Q: How does a small helical protein hold on to a site that mixes hydrophobic side chains, exposed loop backbone and charged residues? That is the problem posed by this PBP domain-containing protein from Pseudomonadota.

The target sequence: MRIFLTFWVFFTLAFADSAFARTVYVIANPSIQVSKLTQDELEKIYLLRQPYWPDGRAIVPVNREASSDLREFFSNLVLKQSMRSLSNYWDQMHFRGKSPPVVQGSNESVIAFVRKIPGAIGYVEELANLDGVKVMAELP

The starting 85-residue minibinder: SSDDEEEREEFRRALRRFAERLERAEAEGESDAAIEEIVRRLRRFLRAAEGSDSPDVREVVEILLGFEGPVATLIFTIERLIRSA

This is the structural model for those sequences.
């Protein structure tokens, strides 16, 4: 009995380590003078609670499409809310005249948007062709 | 490079015409079907430009073909891209 309990604990820790093999890169327009972002800062940005960079430029957050596994991963990790709770939040923001983050349907289009649009920030799961963008965080 | 600049200017001008047409359609309360037709023409134009020799044109095509959301946000995105060029 005691041997099975200790083996079970080690087994669960090994699975936990495997669950974090995925890396998500938070990228931003190179004109942004912030070098690093915390998960708490990312939460504020994506909930539209922090609308400006320190230099006063508007933050333009980019989400992937609603069906994206990447968006679900980012939302669970950073926003720490159910998709149902977030849906209610965006409805409330809509009634207040605020638009949710811009949606881009691929890694390539997120990178292109962030490269081109001053103040833009997004997230991608692969580092293909990051010339002209700035990596602000690696998640988890 | 002067050929690339000419192509970029023509592309930007076409995008401006699409944005203005969409703005007018929204302001005048045109039907969803009429707005959808304008968006469909825009997407055809963008697909024809995917093979452009201009990196700037290809990047804008990538952004606009990858865009999802309401027409008002699409118009705003086009205007940002024109201003950035």
């Amino acid at each position: 009995m005691r041997i099975f309990l200790t083996f079970w604990v080690f087994f669960t820790l090994a699975f936990a380590d495997s669950a974090f093999a995925r890396t998500v890169y938070v990228i931003a327009n190179p004109s942004i003078q912030v070098s690093k972002l915390t998960q708490d800062e990312l939460e504020k940005i994506y909930l539209l609670r922090q609308p400006y960079w320190p230099d006063g430029r508007a933050i333009v957050p980019v989400n992937r499409e609603a069906s994206s596994d990447l968006r679900e991963f980012f939302s669970n990790l950073v926003l720490k809310q159910s998709m149902r709770s977030l849906s209610n939040y965006w409805d409330q923001m809509h009634f207040r005249g605020k638009s949710p983050p811009v949606v881009q349907g691929s890694n390539e289009s997120v990178i292109a948007f962030v490269r081109k649009i001053p103040g833009a920030i997004g997230y991608v799961e692969e580092l293909a062709n990051l010339d002209g963008v700035k990596v602000m965080a690696e998640l988890p | 490079s002067s050929d690339d600049e000419e192509e970029r200017e023509e592309f930007r001008r076409a995008l401006r015409r699409f944005a203005e047409r969409l703005e007018r359609a929204e302001a005048e309360g045109e039907s969803d079907a009429a707005i959808e037709e304008i968006v469909r023409r825009l997407r055809r134009f963008l697909r024809a430009a995917e093979g452009s020799d201009s990196p700037d044109v290809r990047e804008v095509v990538e952004i606009l073909l990858g865009f999802e959301g309401p027409v008002a946000t699409l118009i705003f995105t086009i205007e940002r891209l024109i201003r950035s060029a």

A: Every structure and outcome here is a computational estimate, and none has been measured. The binder's third helix lies against the target helix spanning Glu108 to Lys116, the following loop runs beside target Val102 to Gly105, and the fourth helix reaches target Val60 and Ile117. Each variant is compared with its parent, the best design so far.

Q: Does changing binder aspartate 56 to glutamate and leucine 81 to phenylalanine impair binding?

A: Asp56, in the third helix, grazes target Lys116; Leu81, in the fourth, rests against Lys116 and Ile117. Yes, predicted binding is severely impaired. No reliable bound arrangement emerges, so contacts cannot explain why.

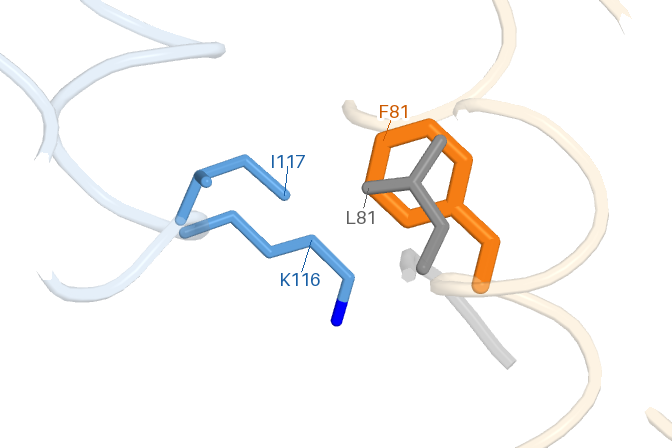
Leucine 81 to phenylalanine beside target Lys116 and Ile117, with the old side chain gray, the new one orange and target residues blue. Dashes in these pictures mark polar contacts in a single prediction; the text goes by what most predictions agree on, which may be fewer bonds.

Q: Is glutamate 59 to asparagine with glycine 66 to aspartate a downgrade?

A: In the third helix, Glu59 forms a salt bridge with target Arg115 and touches Ala112 and Lys116, while Gly66 hydrogen-bonds to target Gly105, backbone to backbone. Yes, a large predicted downgrade. The binder's placement becomes uncertain; losing the charge pair may contribute.

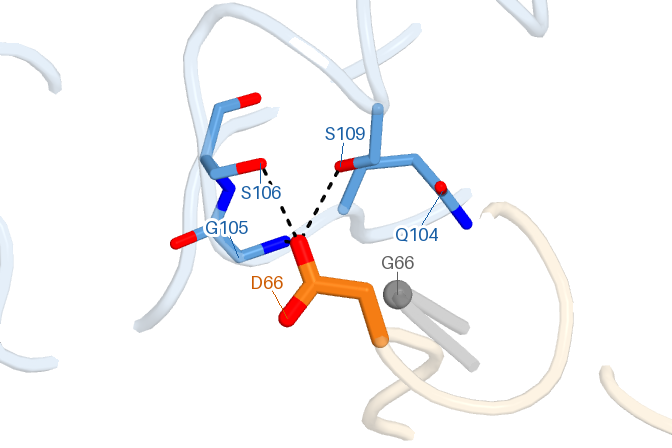
Glycine 66 to aspartate near target Gln104, Gly105 and Ser109.

Q: Does glutamate 68 to arginine with leucine 81 to isoleucine strengthen, weaken or preserve binding?

A: Loop residue Glu68 lies against target Val103, their backbones hydrogen-bonded, and Leu81 meets target Lys116 and Ile117. It strengthens binding, by this estimate, and both substitutions are kept. Arg68 retains those contacts and also reaches target Gly105, while Ile81 only skims its partners. The added loop contact may explain the gain, though neither change is isolated.

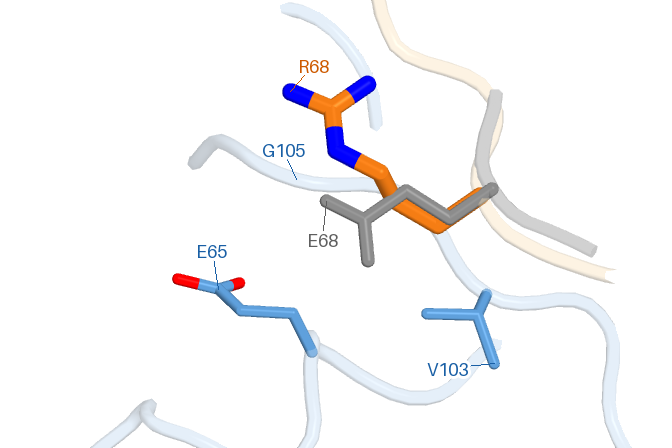
Glutamate 68 to arginine near target Glu65, Val103 and Gly105.

Q: Do phenylalanine 67 to tryptophan and arginine 68 to isoleucine impair binding?

A: In the loop, Phe67 covers target Val102, and Arg68 meets target Val103 and Gly105. Yes, modelled binding is impaired. Trp67 leaves Val102 and Ile68 loses Gly105, which probably outweighs a new contact between binder Thr77 and target Phe113.

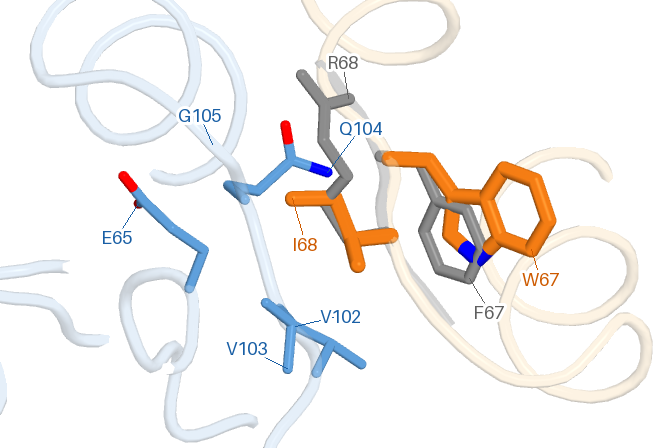
Phenylalanine 67 to tryptophan and arginine 68 to isoleucine along target Val102 to Gly105.

Q: Take glutamate 62 to histidine, glycine 66 to histidine, phenylalanine 67 to asparagine and arginine 68 to phenylalanine. Is that a downgrade?

A: Glu62, in the third helix, sits against target Glu108, Ser109 and Ala112; the others hold target Val102, Val103 and Gly105. Yes, a steep predicted downgrade. His62 keeps only Ser109, and Asn67 scarcely reaches the target. The backbone bonds survive and binder Asp56 gains a salt bridge, so thinner packing seems the likelier cause.

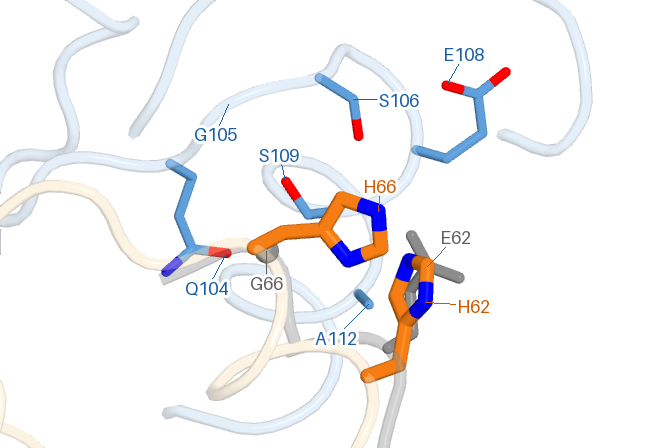
Glutamate 62 and glycine 66 to histidine near target Gly105, Glu108, Ser109 and Ala112.

Q: What is your estimate for isoleucine 63 to glutamine with phenylalanine 67 to histidine?

A: Ile63, in the third helix, nestles among target Ala112, Phe113 and Lys116, its backbone bonded to Gln104; Phe67 covers target Val102. Binding weakens greatly, by this estimate. No dependable complex forms, plausibly because polar side chains suit this hydrophobic patch poorly.

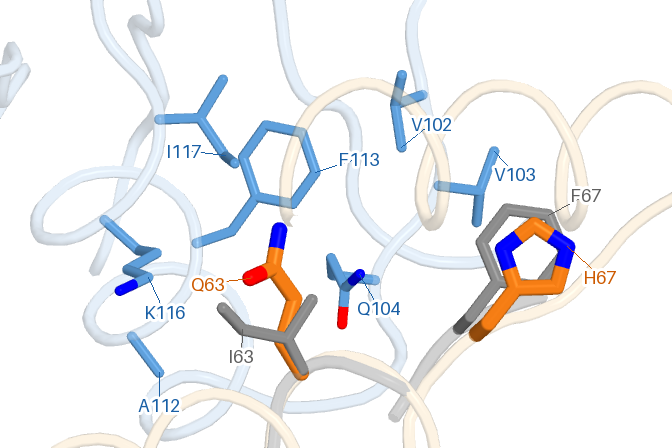
Isoleucine 63 to glutamine and phenylalanine 67 to histidine, laid onto the parent's pose near target Val102, Ala112 and Phe113.

Q: Does arginine 68 to glutamate with serine 84 to phenylalanine impair binding?

A: Arg68 contacts target Val103 and Gly105; Ser84, ending the fourth helix, brushes target Lys116, Ile117 and Pro118. Yes, predicted binding suffers badly. Phe84 settles on Pro118, but Glu68 loses Gly105, again suggesting that arginine suits this position.

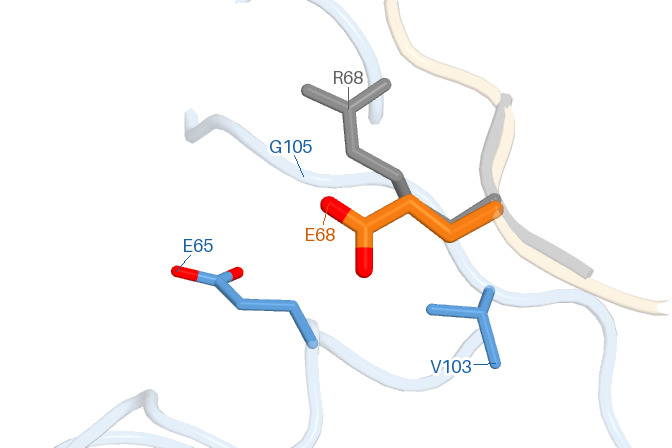
Arginine 68 to glutamate near target Glu65, Val103 and Gly105.

Q: Should glutamate 62 to isoleucine, isoleucine 63 to threonine, phenylalanine 67 to tyrosine and serine 84 to glycine count as a downgrade?

A: Glu62 and Ile63 grip the target helix, Phe67 meets target Val102, and Ser84 hardly touches. Yes, a major computed downgrade. There is no trustworthy placement to inspect, though smaller, more polar threonine may cover target Phe113 poorly.

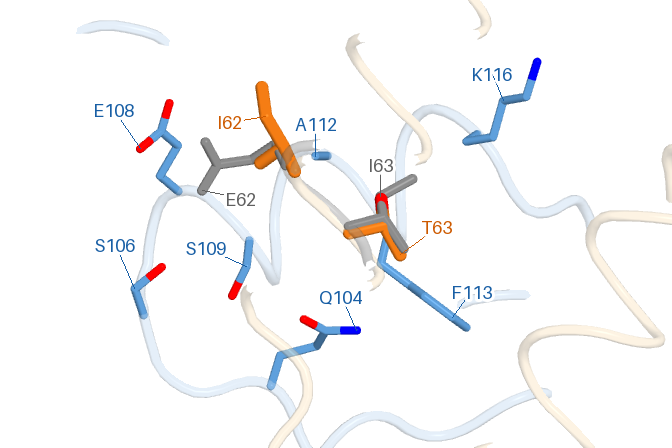
Glutamate 62 to isoleucine and isoleucine 63 to threonine near target Ser109, Ala112 and Phe113.

Q: Would glutamate 62 to aspartate with phenylalanine 67 to tyrosine strengthen, weaken or preserve binding?

A: Glu62 touches target Glu108, Ser109 and Ala112, and Phe67 touches target Val102. It weakens binding sharply, by this estimate. These conservative changes leave the complex unresolved, so the cause is unclear.

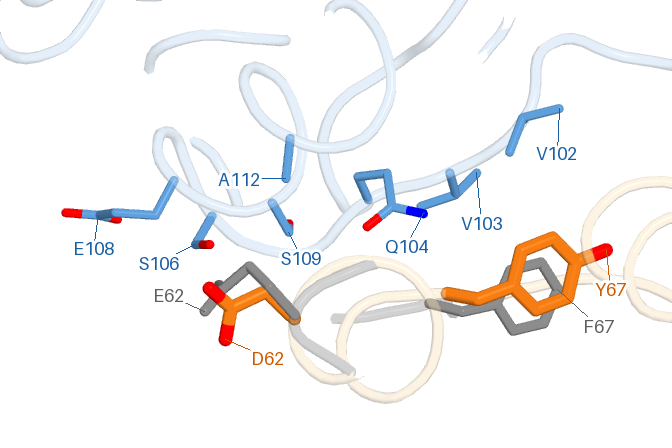
Glutamate 62 to aspartate and phenylalanine 67 to tyrosine near target Val102, Glu108 and Ser109.

Q: Does glutamate 62 to aspartate impair binding when paired with phenylalanine 67 to leucine?

A: The same contacts with the target's helix and Val102 are at stake. Yes, expected binding is greatly impaired. Asp62 loses its packing and sits near target Glu108, suggesting repulsion between the acids. Leu67 bonds through its backbone to target Gln104 but leaves Val102, and binder Arg68 loses its contact with target Gly105.

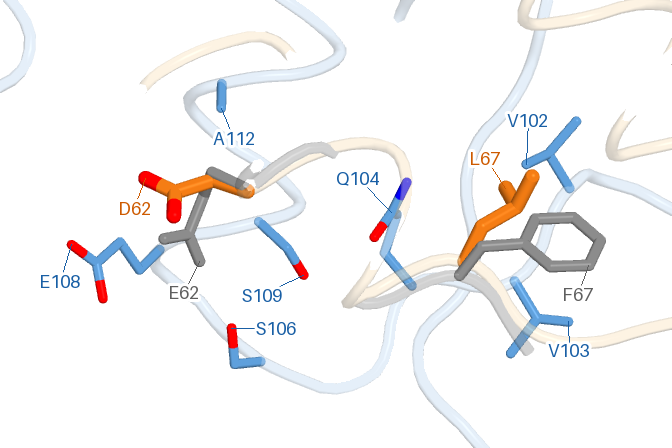
Glutamate 62 to aspartate and phenylalanine 67 to leucine near target Val102, Gln104 and Glu108.

Q: Is glutamate 59 to aspartate with arginine 80 to leucine a downgrade from the parent?

A: Glu59 touches target Ala112 and pairs with Arg115; Arg80, in the fourth helix, lies on target Val60 and Ile117. No, a predicted upgrade, and this becomes the parent. Asp59 keeps the salt bridge, Leu80 keeps arginine's partners, and binder Asp56 now pairs with target Lys116. Leucine probably suits those hydrophobic neighbours better, although the new charge pair could also contribute.

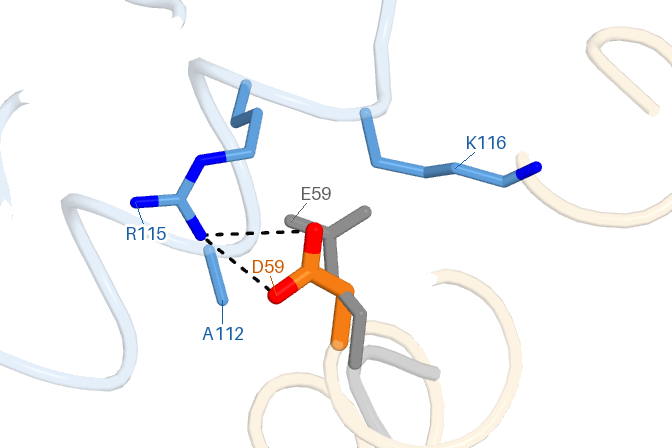
Glutamate 59 to aspartate near target Ala112, Arg115 and Lys116.

Q: How do you estimate aspartate 56 to isoleucine, glutamate 62 to lysine, serine 84 to aspartate and alanine 85 to asparagine?

A: Asp56 pairs with target Lys116, which binder Ser84 and terminal Ala85 just brush, and Glu62 rests on the target helix. Binding weakens, by this estimate. Ile56 loses the salt bridge, and Lys62 retains only target Ala112. Those losses apparently outweigh new contacts from Asp84 to target Pro118, and from Asn85 and Asp59 to target Lys116.

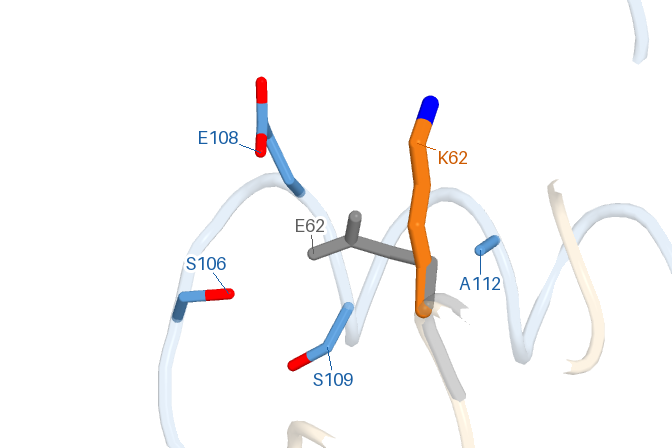
Glutamate 62 to lysine near target Glu108, Ser109 and Ala112.

Q: Do phenylalanine 11 to valine, glutamate 28 to glycine, threonine 73 to lysine and threonine 77 to valine impair binding?

A: Phe11 and Glu28, in the first helix, and Thr73, in the fourth, lack lasting target contacts; Thr77 skims target Val102 and Phe113. No, predicted binding improves, and all four carry forward. Lys73 hydrogen-bonds to target Ser99 and the Pro100 backbone while lying along Val102. Val77, trading a hydroxyl for a methyl, packs against target Val102 and Phe113. These two likely explain the gain, since Val11 and Gly28 stay out of contact, but none is tested alone.

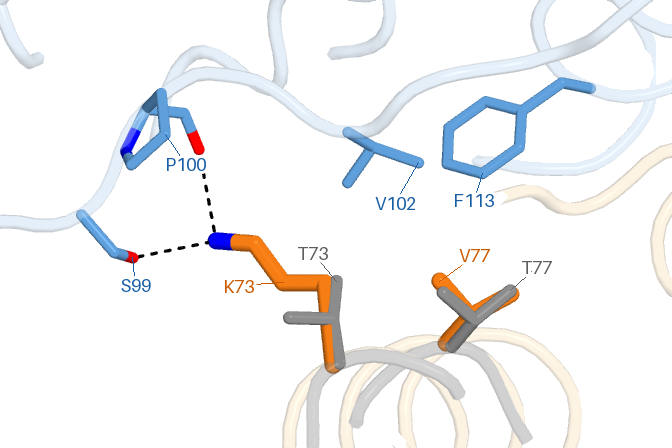
Threonine 73 to lysine and threonine 77 to valine near target Ser99, Pro100, Val102 and Phe113.

Q: Is phenylalanine 45 to tyrosine with serine 84 to alanine a downgrade?

A: Phe45, in the second helix, has no regular target partner, and Ser84 grazes target Lys116 to Pro118. No, essentially a lateral move in the prediction, so the parent stays. Contacts are unchanged, which probably explains the indifference.

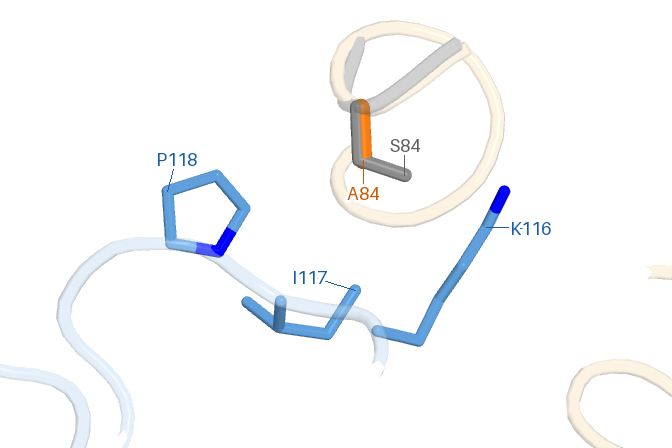
Serine 84 to alanine near target Lys116, Ile117 and Pro118.

Q: Does aspartate 59 to tryptophan with isoleucine 81 to phenylalanine strengthen, weaken or preserve binding?

A: Asp59 touches target Ala112 and pairs with Arg115; Ile81 skims target Lys116 and Ile117. It weakens binding greatly, by this estimate. Trp59 leans on Lys116 instead, and Phe81 finds no stable partner. The lost salt bridge is a likely cause.

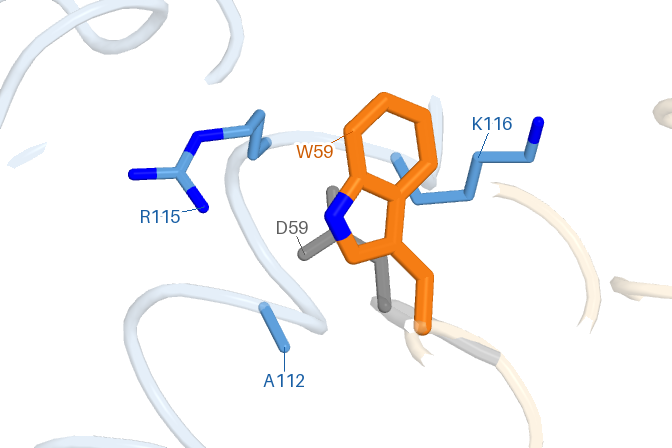
Aspartate 59 to tryptophan near target Ala112, Arg115 and Lys116.

Q: Do glutamate 6 to arginine, arginine 13 to alanine, glutamate 26 to valine and arginine 41 to glutamine impair binding?

A: These sit in the first two helices, without persistent target contact. No, predicted binding is left about intact, and the parent is retained. The replacements also miss the target, presumably why little changes.

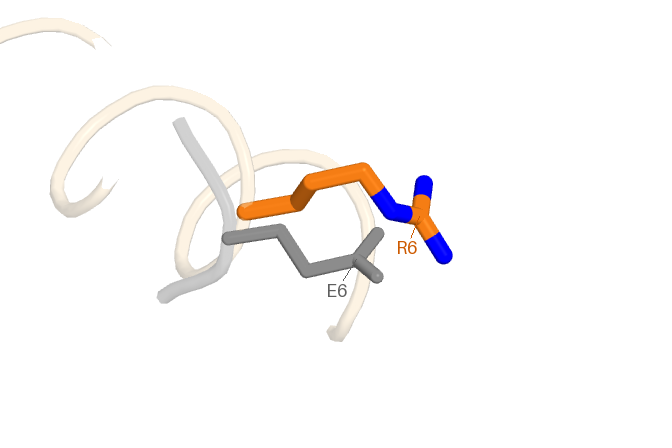
Glutamate 6 to arginine, with no target residue near enough to draw.

Q: Should glycine 66 to tyrosine with phenylalanine 67 to serine be considered a downgrade?

A: Gly66 bonds to the backbone of target Gly105; Phe67 covers target Val102 and bonds through its backbone to Gln104. No, a roughly lateral move as modelled, and the parent stands. Tyr66 keeps its backbone bond and spreads over target Gly105, Ser106 and Ser109, while Ser67 and Lys73 lose target Val102. The new packing may offset that loss.

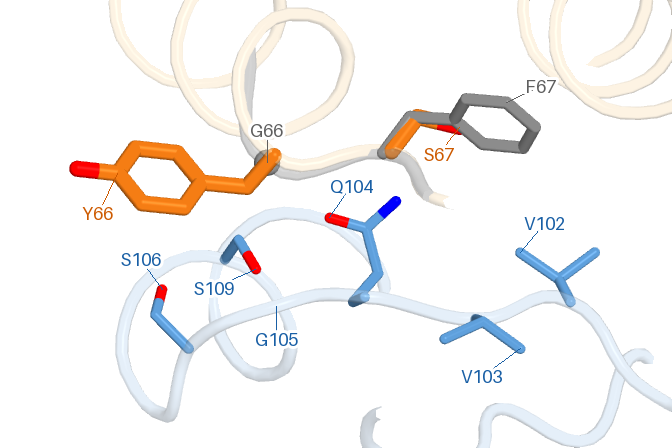
Glycine 66 to tyrosine and phenylalanine 67 to serine near target Val102, Gly105, Ser106 and Ser109.

Q: Which design comes out best overall?

A: The one carrying Val11, Gly28, Asp59, Arg68, Lys73, Val77, Leu80 and Ile81. It is predicted to bind far better than the start, with a confidently modelled interface.

Its sequence: SSDDEEEREEVRRALRRFAERLERAEAGGESDAAIEEIVRRLRRFLRAAEGSDSPDVRDVVEILLGFRGPVAKLIFVIELIIRSA

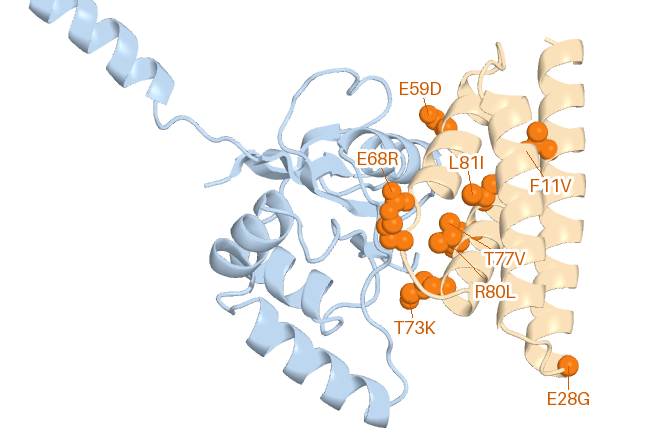
The final complex, target pale blue and binder pale orange, with side chains that differ from the start as orange spheres.

Q: What does this target want from a binder?

A: The predictions favor a hydrophobic centre: binder Ile63, Phe67, Phe76 and Val77 over target Val102 and Phe113, with Leu80 on target Val60 and Ile117. Beside it, they favor acids at binder positions 56 and 59, facing target Lys116 and Arg115, and glutamate's reach at 62. The target loop is held by backbone hydrogen bonds from binder positions 66 to 68, with arginine preferred at 68, and by Lys73 reaching target Ser99 and Pro100.

They disfavor variants that remove the acid at 59, replace Glu62, make 63 polar or put phenylalanine at 81. Losing Phe67 is tolerated only in the variant with Tyr66. Because the substitutions all come in groups, each of these preferences remains an inference.